Editing a minibinder against a flavodoxin-like domain

A surface built largely from loops poses a mixed chemical problem. At this site on a flavodoxin-like domain-containing protein, leucine, valine and proline side chains lie among arginines, lysines and exposed backbone groups. A binder has to cover the greasy patches while providing for polar groups that would otherwise be content in water.

Target sequence: MSENDVRALVVYESMFGNTERVAAAVRDGLERVVDTELIRVDRCPADLPADVRLLVVGGPTHALSMSRASTRADATSQGDVVMPAATGIREWIEALEAGKERTVVATFDTRITKVRRLPGSAAKAAAKALRKQGFKAITDPSSFYVDESVGPVSDAELARAREWGELVGHELQRFINPIRRHPLRSGR

Starting binder sequence: MSDEEKKEKKRKAQEGYYKNGVEELNESLKDIPGFDFKDPKDQAKRQEYIDEIAELAKNPPSA

Modelled complex:
Amino acid sequence: MSENDVRALVVYESMFGNTERVAAAVRDGLERVVDTELIRVDRCPADLPADVRLLVVGGPTHALSMSRASTRADATSQGDVVMPAATGIREWIEALEAGKERTVVATFDTRITKVRRLPGSAAKAAAKALRKQGFKAITDPSSFYVDESVGPVSDAELARAREWGELVGHELQRFINPIRRHPLRSGR
Amino acid sequence: MSDEEKKEKKRKAQEGYYKNGVEELNESLKDIPGFDFKDPKDQAKRQEYIDEIAELAKNPPSA
Repeated sequence: MSENDVRALVVYESMFGNTERVAAAVRDGLERVVDTELIRVDRCPADLPADVRLLVVGGPTHALSMSRASTRADATSQGDVVMPAATGIREWIEALEAGKERTVVATFDTRITKVRRLPGSAAKAAAKALRKQGFKAITDPSSFYVDESVGPVSDAELARAREWGELVGHELQRFINPIRRHPLRSGR
Repeated sequence: MSDEEKKEKKRKAQEGYYKNGVEELNESLKDIPGFDFKDPKDQAKRQEYIDEIAELAKNPPSA
């Protein structure tokens, strides 16, 4: 597969639109480097196309982890939600079966600022779940912060998400072309 | 929904947040190099996290 046939897929879960806005910013950053598709998790089959060499998974943090059906149901009582509560990234990752030999992963989440000192996040939990499925992570999990559950996520965090997406795209290119990772640094 | 039903739903959400949060805290701590669940210093640090989760559970956040 040539580099021109390589693409990335961003799969996201969002209840109040915060993670959706971050996912769109991540997609925008990735698009600077690699052709990228953005899809909401409830619309995404758990069967990765062969040309997807990078899977980016994002979701909101619920109780220091990925959402559960119960926490999604609780969230619907807090305001207008943007997607059905039936399925989130936890269930979607569990259903993945193929692609781990060709596809590397990265994860991100949205988190309430006041929990930032606690260990645990949706991105870390998603990365661990993907690793258990046999996928190799290409970057560390990343969190993007909101002050309140219904947001909005700040313009500064959206800019940071775009830059993170571009970084992940560059890491994919380095992974595909490992000799070029260190062409001028060997022996320094 | 009656007042009793509203109180029970809120209590269950608070209890669920606490239980899920402590479970995920323990899983996350297993991944921290050098953290020892039997070392008193690490037990004290874990308890500080548990106390914070309990406070958050009073009004569970989600993002």

The 63-residue binder met the target with two helices and a C-terminal loop. All structures and all effects of sequence changes described here were computed by a predictive model, not measured. Each step was made on the running best and compared with it, and its edits were carried forward only if it ranked better. Edits always refer to binder positions.

The first step combined N20Q, in the first helix, with A63S, at the C-terminus. The ranking stayed about the same. N20 had only grazed the target's A63, R68 and T71, whereas the longer glutamine hydrogen-bonded to target S70. The new serine kept the alanine's packing against target T110, R111 and I112 and formed hydrogen bonds with T61 and T110. Such bonds may have done little more than replace bonds to water.

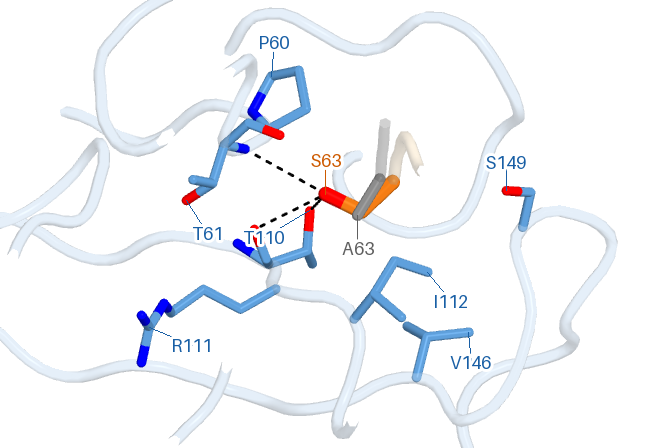
A63S near target T61, T110, R111 and I112, with the old side chain in gray, the new one in orange and target residues in blue. These views use one predicted model apiece and draw its polar contacts as dashes; the text counts only contacts that most of the models share.

Next came E23G, in the first helix, which left the modelled interaction essentially unchanged. The glutamate had been at the fringe of target R68, and glycine made no lasting contact. This side chain apparently contributed little to the interface.

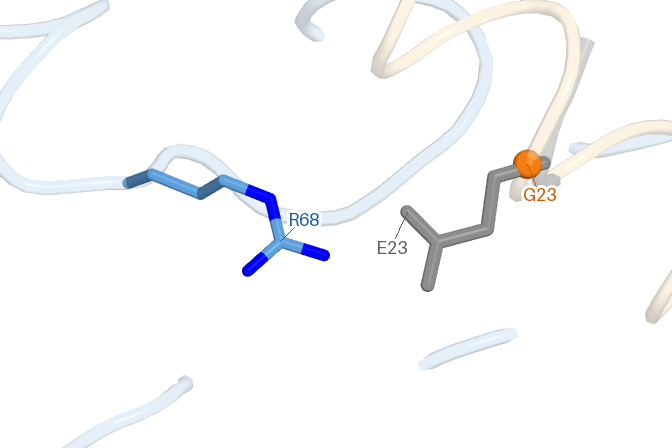
E23G beside target R68.

E52W, in the second helix, was predicted to destabilize the complex. Tryptophan rested on target L118 just as glutamate had, so the extra bulk found no new partner. Elsewhere, binder E24 gained a salt bridge to target R90, while binder A63 lost its backbone hydrogen bond to T110. These shifts did not clearly explain the decline.

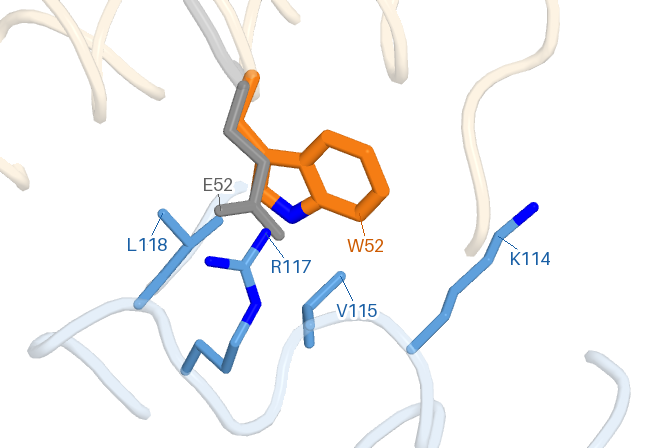
E52W with target K114, V115, R117 and L118.

The following step paired D31G, in the first helix, with E52Q, and it ranked worse. Glycine gave up the salt bridge from D31 to target K128, while glutamine still lay against target L118. The lost ion pair and glycine's poor helix propensity were plausible causes, but neither edit was tried alone.

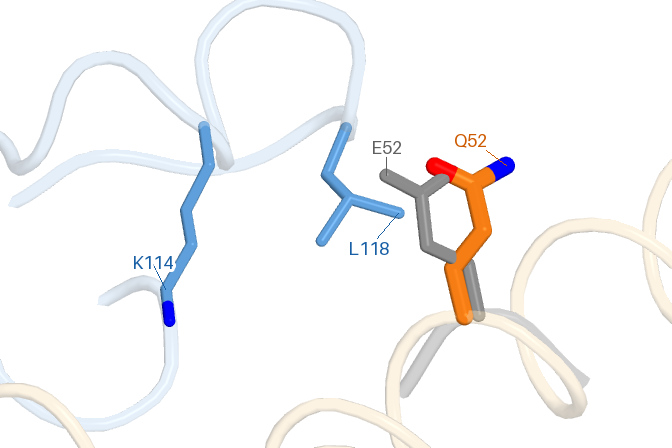
E52Q alongside target K114 and L118.

With N20E, the modelled interaction got weaker. Unlike the loosely placed asparagine, glutamate packed against target R68 and formed a salt bridge with it. However, binder E24, one helical turn away, lost its packing on target L64. The new ion pair may have come at the expense of a neighbor's fit.

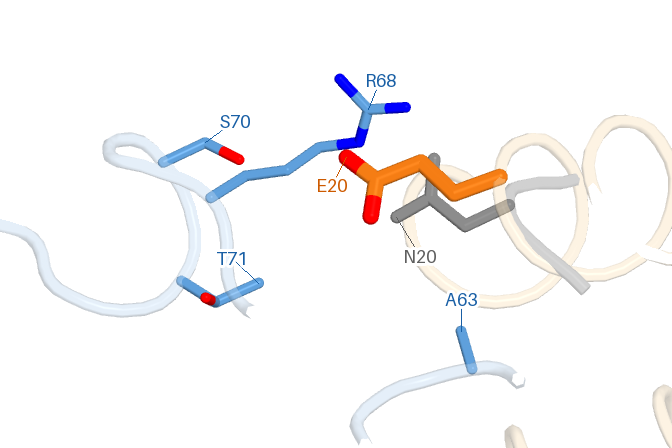
N20E among target A63, R68, S70 and T71.

G21S and E24L were then made together in the first helix, and the design ranked far worse. Beforehand, G21 had sat just within reach of target A63 and L64, while E24 had packed on L64 and S65 and hydrogen-bonded to S65. Afterward, the model could not place the binder reliably, so no new contacts could be read. Leucine cannot make that side-chain hydrogen bond, and serine needs more room than glycine, so either edit could have been responsible.

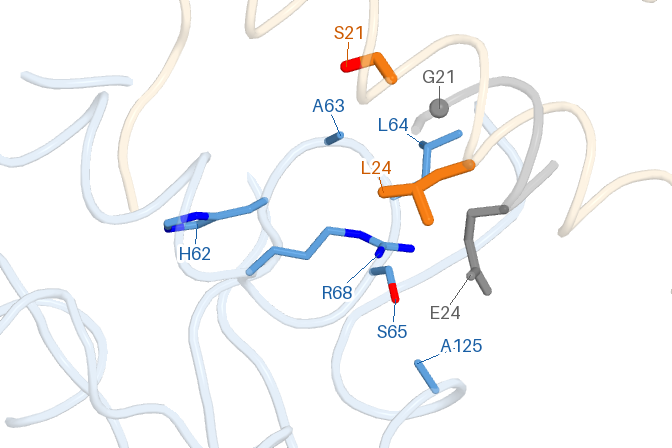
G21S and E24L near target A63, L64, S65 and R68.

N20Y was predicted to stabilize the complex. Tyrosine turned the asparagine's glancing contact with target R68 into real packing, although binder P61 lost contact with target K114. An aromatic ring offers arginine a broad, flat surface without adding charge, which may explain why it helped where glutamate, also touching R68, had not. This design became the running best.

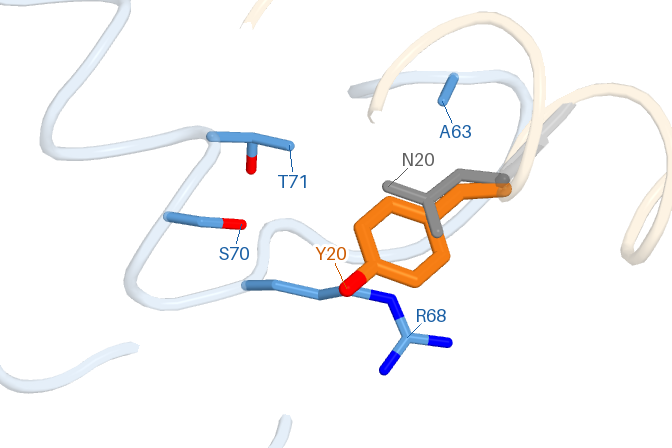
N20Y with target A63, R68, S70 and T71.

The next pair, G21E and E24D, made the modelled interaction much weaker. E21 packed on target A63 and hydrogen-bonded to the backbone of L64. D24 stayed against L64 and S65 and formed a salt bridge with R68, but lacked the hydrogen bond to S65. Farther away, binder E52 gained a salt bridge to target R117, and binder A13 came off target D74. Both pairs of edits at positions 21 and 24 had thus filled the space beside the glycine and replaced the residue bonded to S65. One or both features probably mattered more than the added contacts.

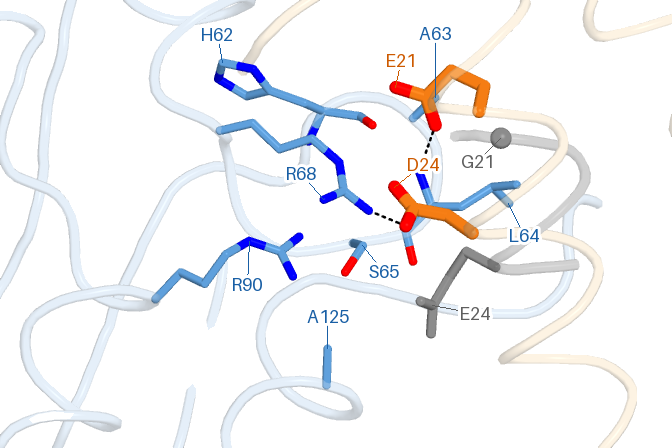
G21E and E24D near target A63, L64, S65, R68 and R90.

Y49R, in the second helix, was predicted to destabilize the complex severely. Tyrosine had covered target L118 and P119, whereas arginine kept only L118 and brought a positive charge close to target R117. The first helix suffered too, losing the hydrogen bond from E24 to target S65 and the salt bridge from E27 to target K128. Poorer nonpolar packing combined with repulsion probably unsettled the wider interface.

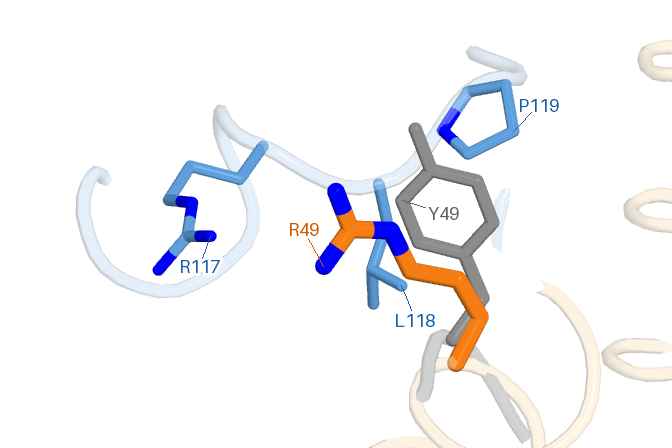
Y49R next to target R117, L118 and P119.

A13Y, in the first helix, and S62Y, in the C-terminal loop, came together, and the modelled interaction got stronger. Y13 added target A73 to the alanine's contact with D74. Y62 preserved the serine's packing on target H62 and backbone hydrogen bond to S149, while also reaching T71, D74, A75 and Q78 and hydrogen-bonding to D74. Elsewhere, binder P61 returned to target K114, binder K45 came near the like-charged R117, and binder A63 lost its backbone bond to T110. Broader coverage of the target helix around D74 probably helped, though the gain could not be divided between the edits. Both were carried forward in the new running best.

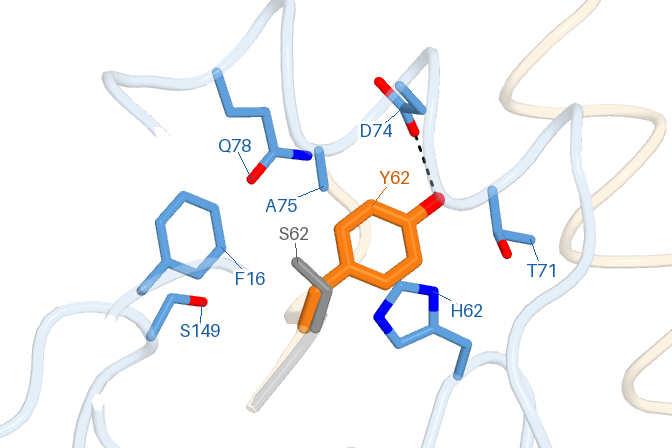
S62Y among target H62, T71, D74, A75, Q78 and S149.

After Y62W, the design ranked far worse. Tryptophan retained target H62, Q78 and the backbone bond to S149, but lost T71, A75 and both the packing and hydrogen bond with D74. Binder Y13 also left target A73, and binder P60 lost its backbone bond to Q78. The site seemed to suit tyrosine's shape and hydroxyl group, which a larger aromatic could not reproduce.

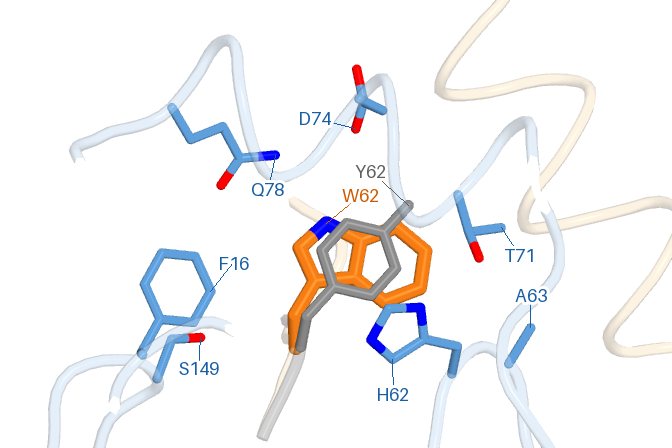
Y62W among target H62, T71, D74, Q78 and S149.

E52D made no appreciable difference to the ranking. In the running best, E52 formed a salt bridge with target R117 and packed on L118. The shorter aspartate lost the bridge and only brushed the leucine, suggesting that neither contact was essential.

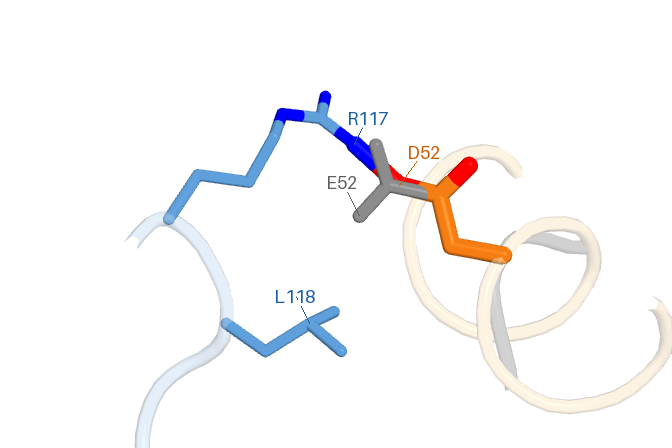
E52D beside target R117 and L118.

E52Y likewise left the modelled interaction about as strong as before. Tyrosine stayed on target L118 and exchanged the R117 salt bridge for a hydrogen bond to the backbone of K114. Binder I53 gained packing on L118, and binder K45 no longer lay close to R117. Gains and losses may have canceled, and none of the replacements tried at position 52 had brought an improvement.

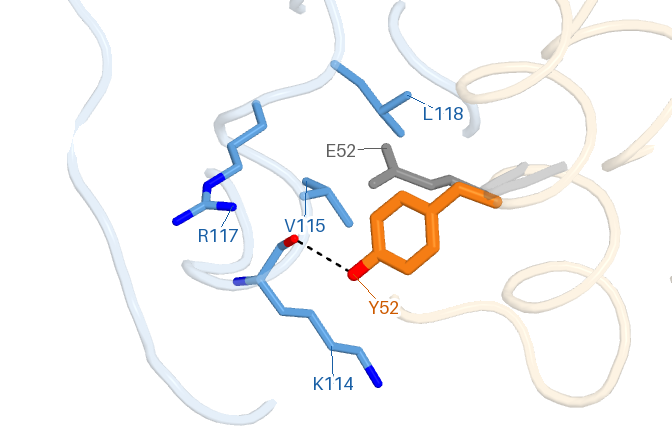
E52Y with target K114, V115, R117 and L118.

P60Y, in the C-terminal loop, made the modelled interaction much weaker. Tyrosine kept the proline's backbone hydrogen bond to target Q78 and added packing on that residue. Yet binder Y13 lost target A73 and binder P61 lost target K114, while binder K45 moved away from R117. Proline restricts backbone motion, so it may have been holding the loop in a shape that served its neighbors.

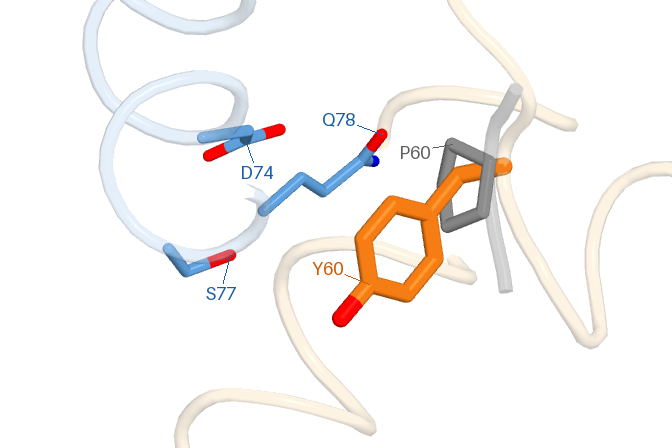
P60Y near target D74, S77 and Q78.

E27D, in the first helix, ranked about level with the running best. Glutamate had formed a salt bridge with target K128, which the shorter aspartate scarcely reached. That ion pair appeared dispensable, perhaps because an exposed lysine is already well solvated.

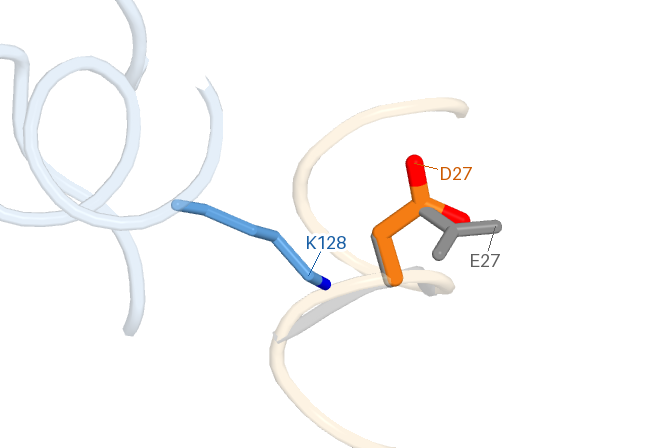
E27D beside target K128.

The best design overall therefore carried A13Y, N20Y and S62Y. It ranked far better than the start, and its interface was predicted with confidence.

Final binder sequence: MSDEEKKEKKRKYQEGYYKYGVEELNESLKDIPGFDFKDPKDQAKRQEYIDEIAELAKNPPYA

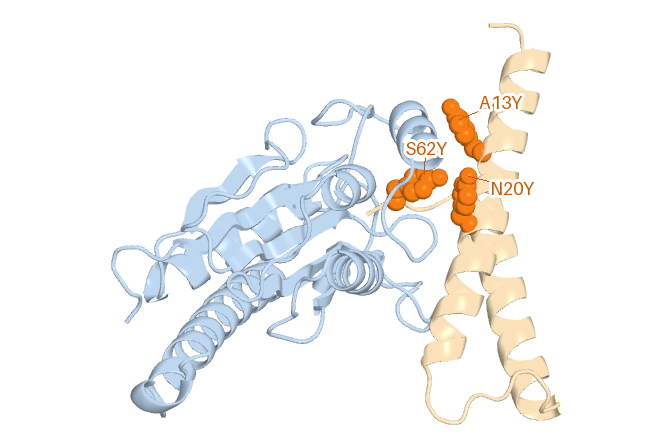
The whole final complex, with the target in pale blue, the binder in pale orange and the side chains that differ from the start as orange spheres.

For this target, the predictions favored tyrosine at several binder positions: Y20 against target R68, Y49 over L118 and P119, and Y62 between H62 and the helix bearing D74. Y13 on target A73 and D74 accompanied a gain but was never isolated. The predictions also favored keeping P60 in the loop and keeping G21 together with E24, which hydrogen-bonded to target S65. Binder Y17, L25, I53 and L56 supplied further nonpolar packing, though they were never varied.

Positions 23, 27 and 52 were more forgiving, and salt bridges were a poor guide to predicted strength. The computed results argued against glutamate at position 20, a positive charge at 49 beside target R117, tryptophan at 52 or 62, and the pairing of D31G with E52Q. Overall, they favored well-fitted aromatic packing that left the existing helix and loop contacts largely in place.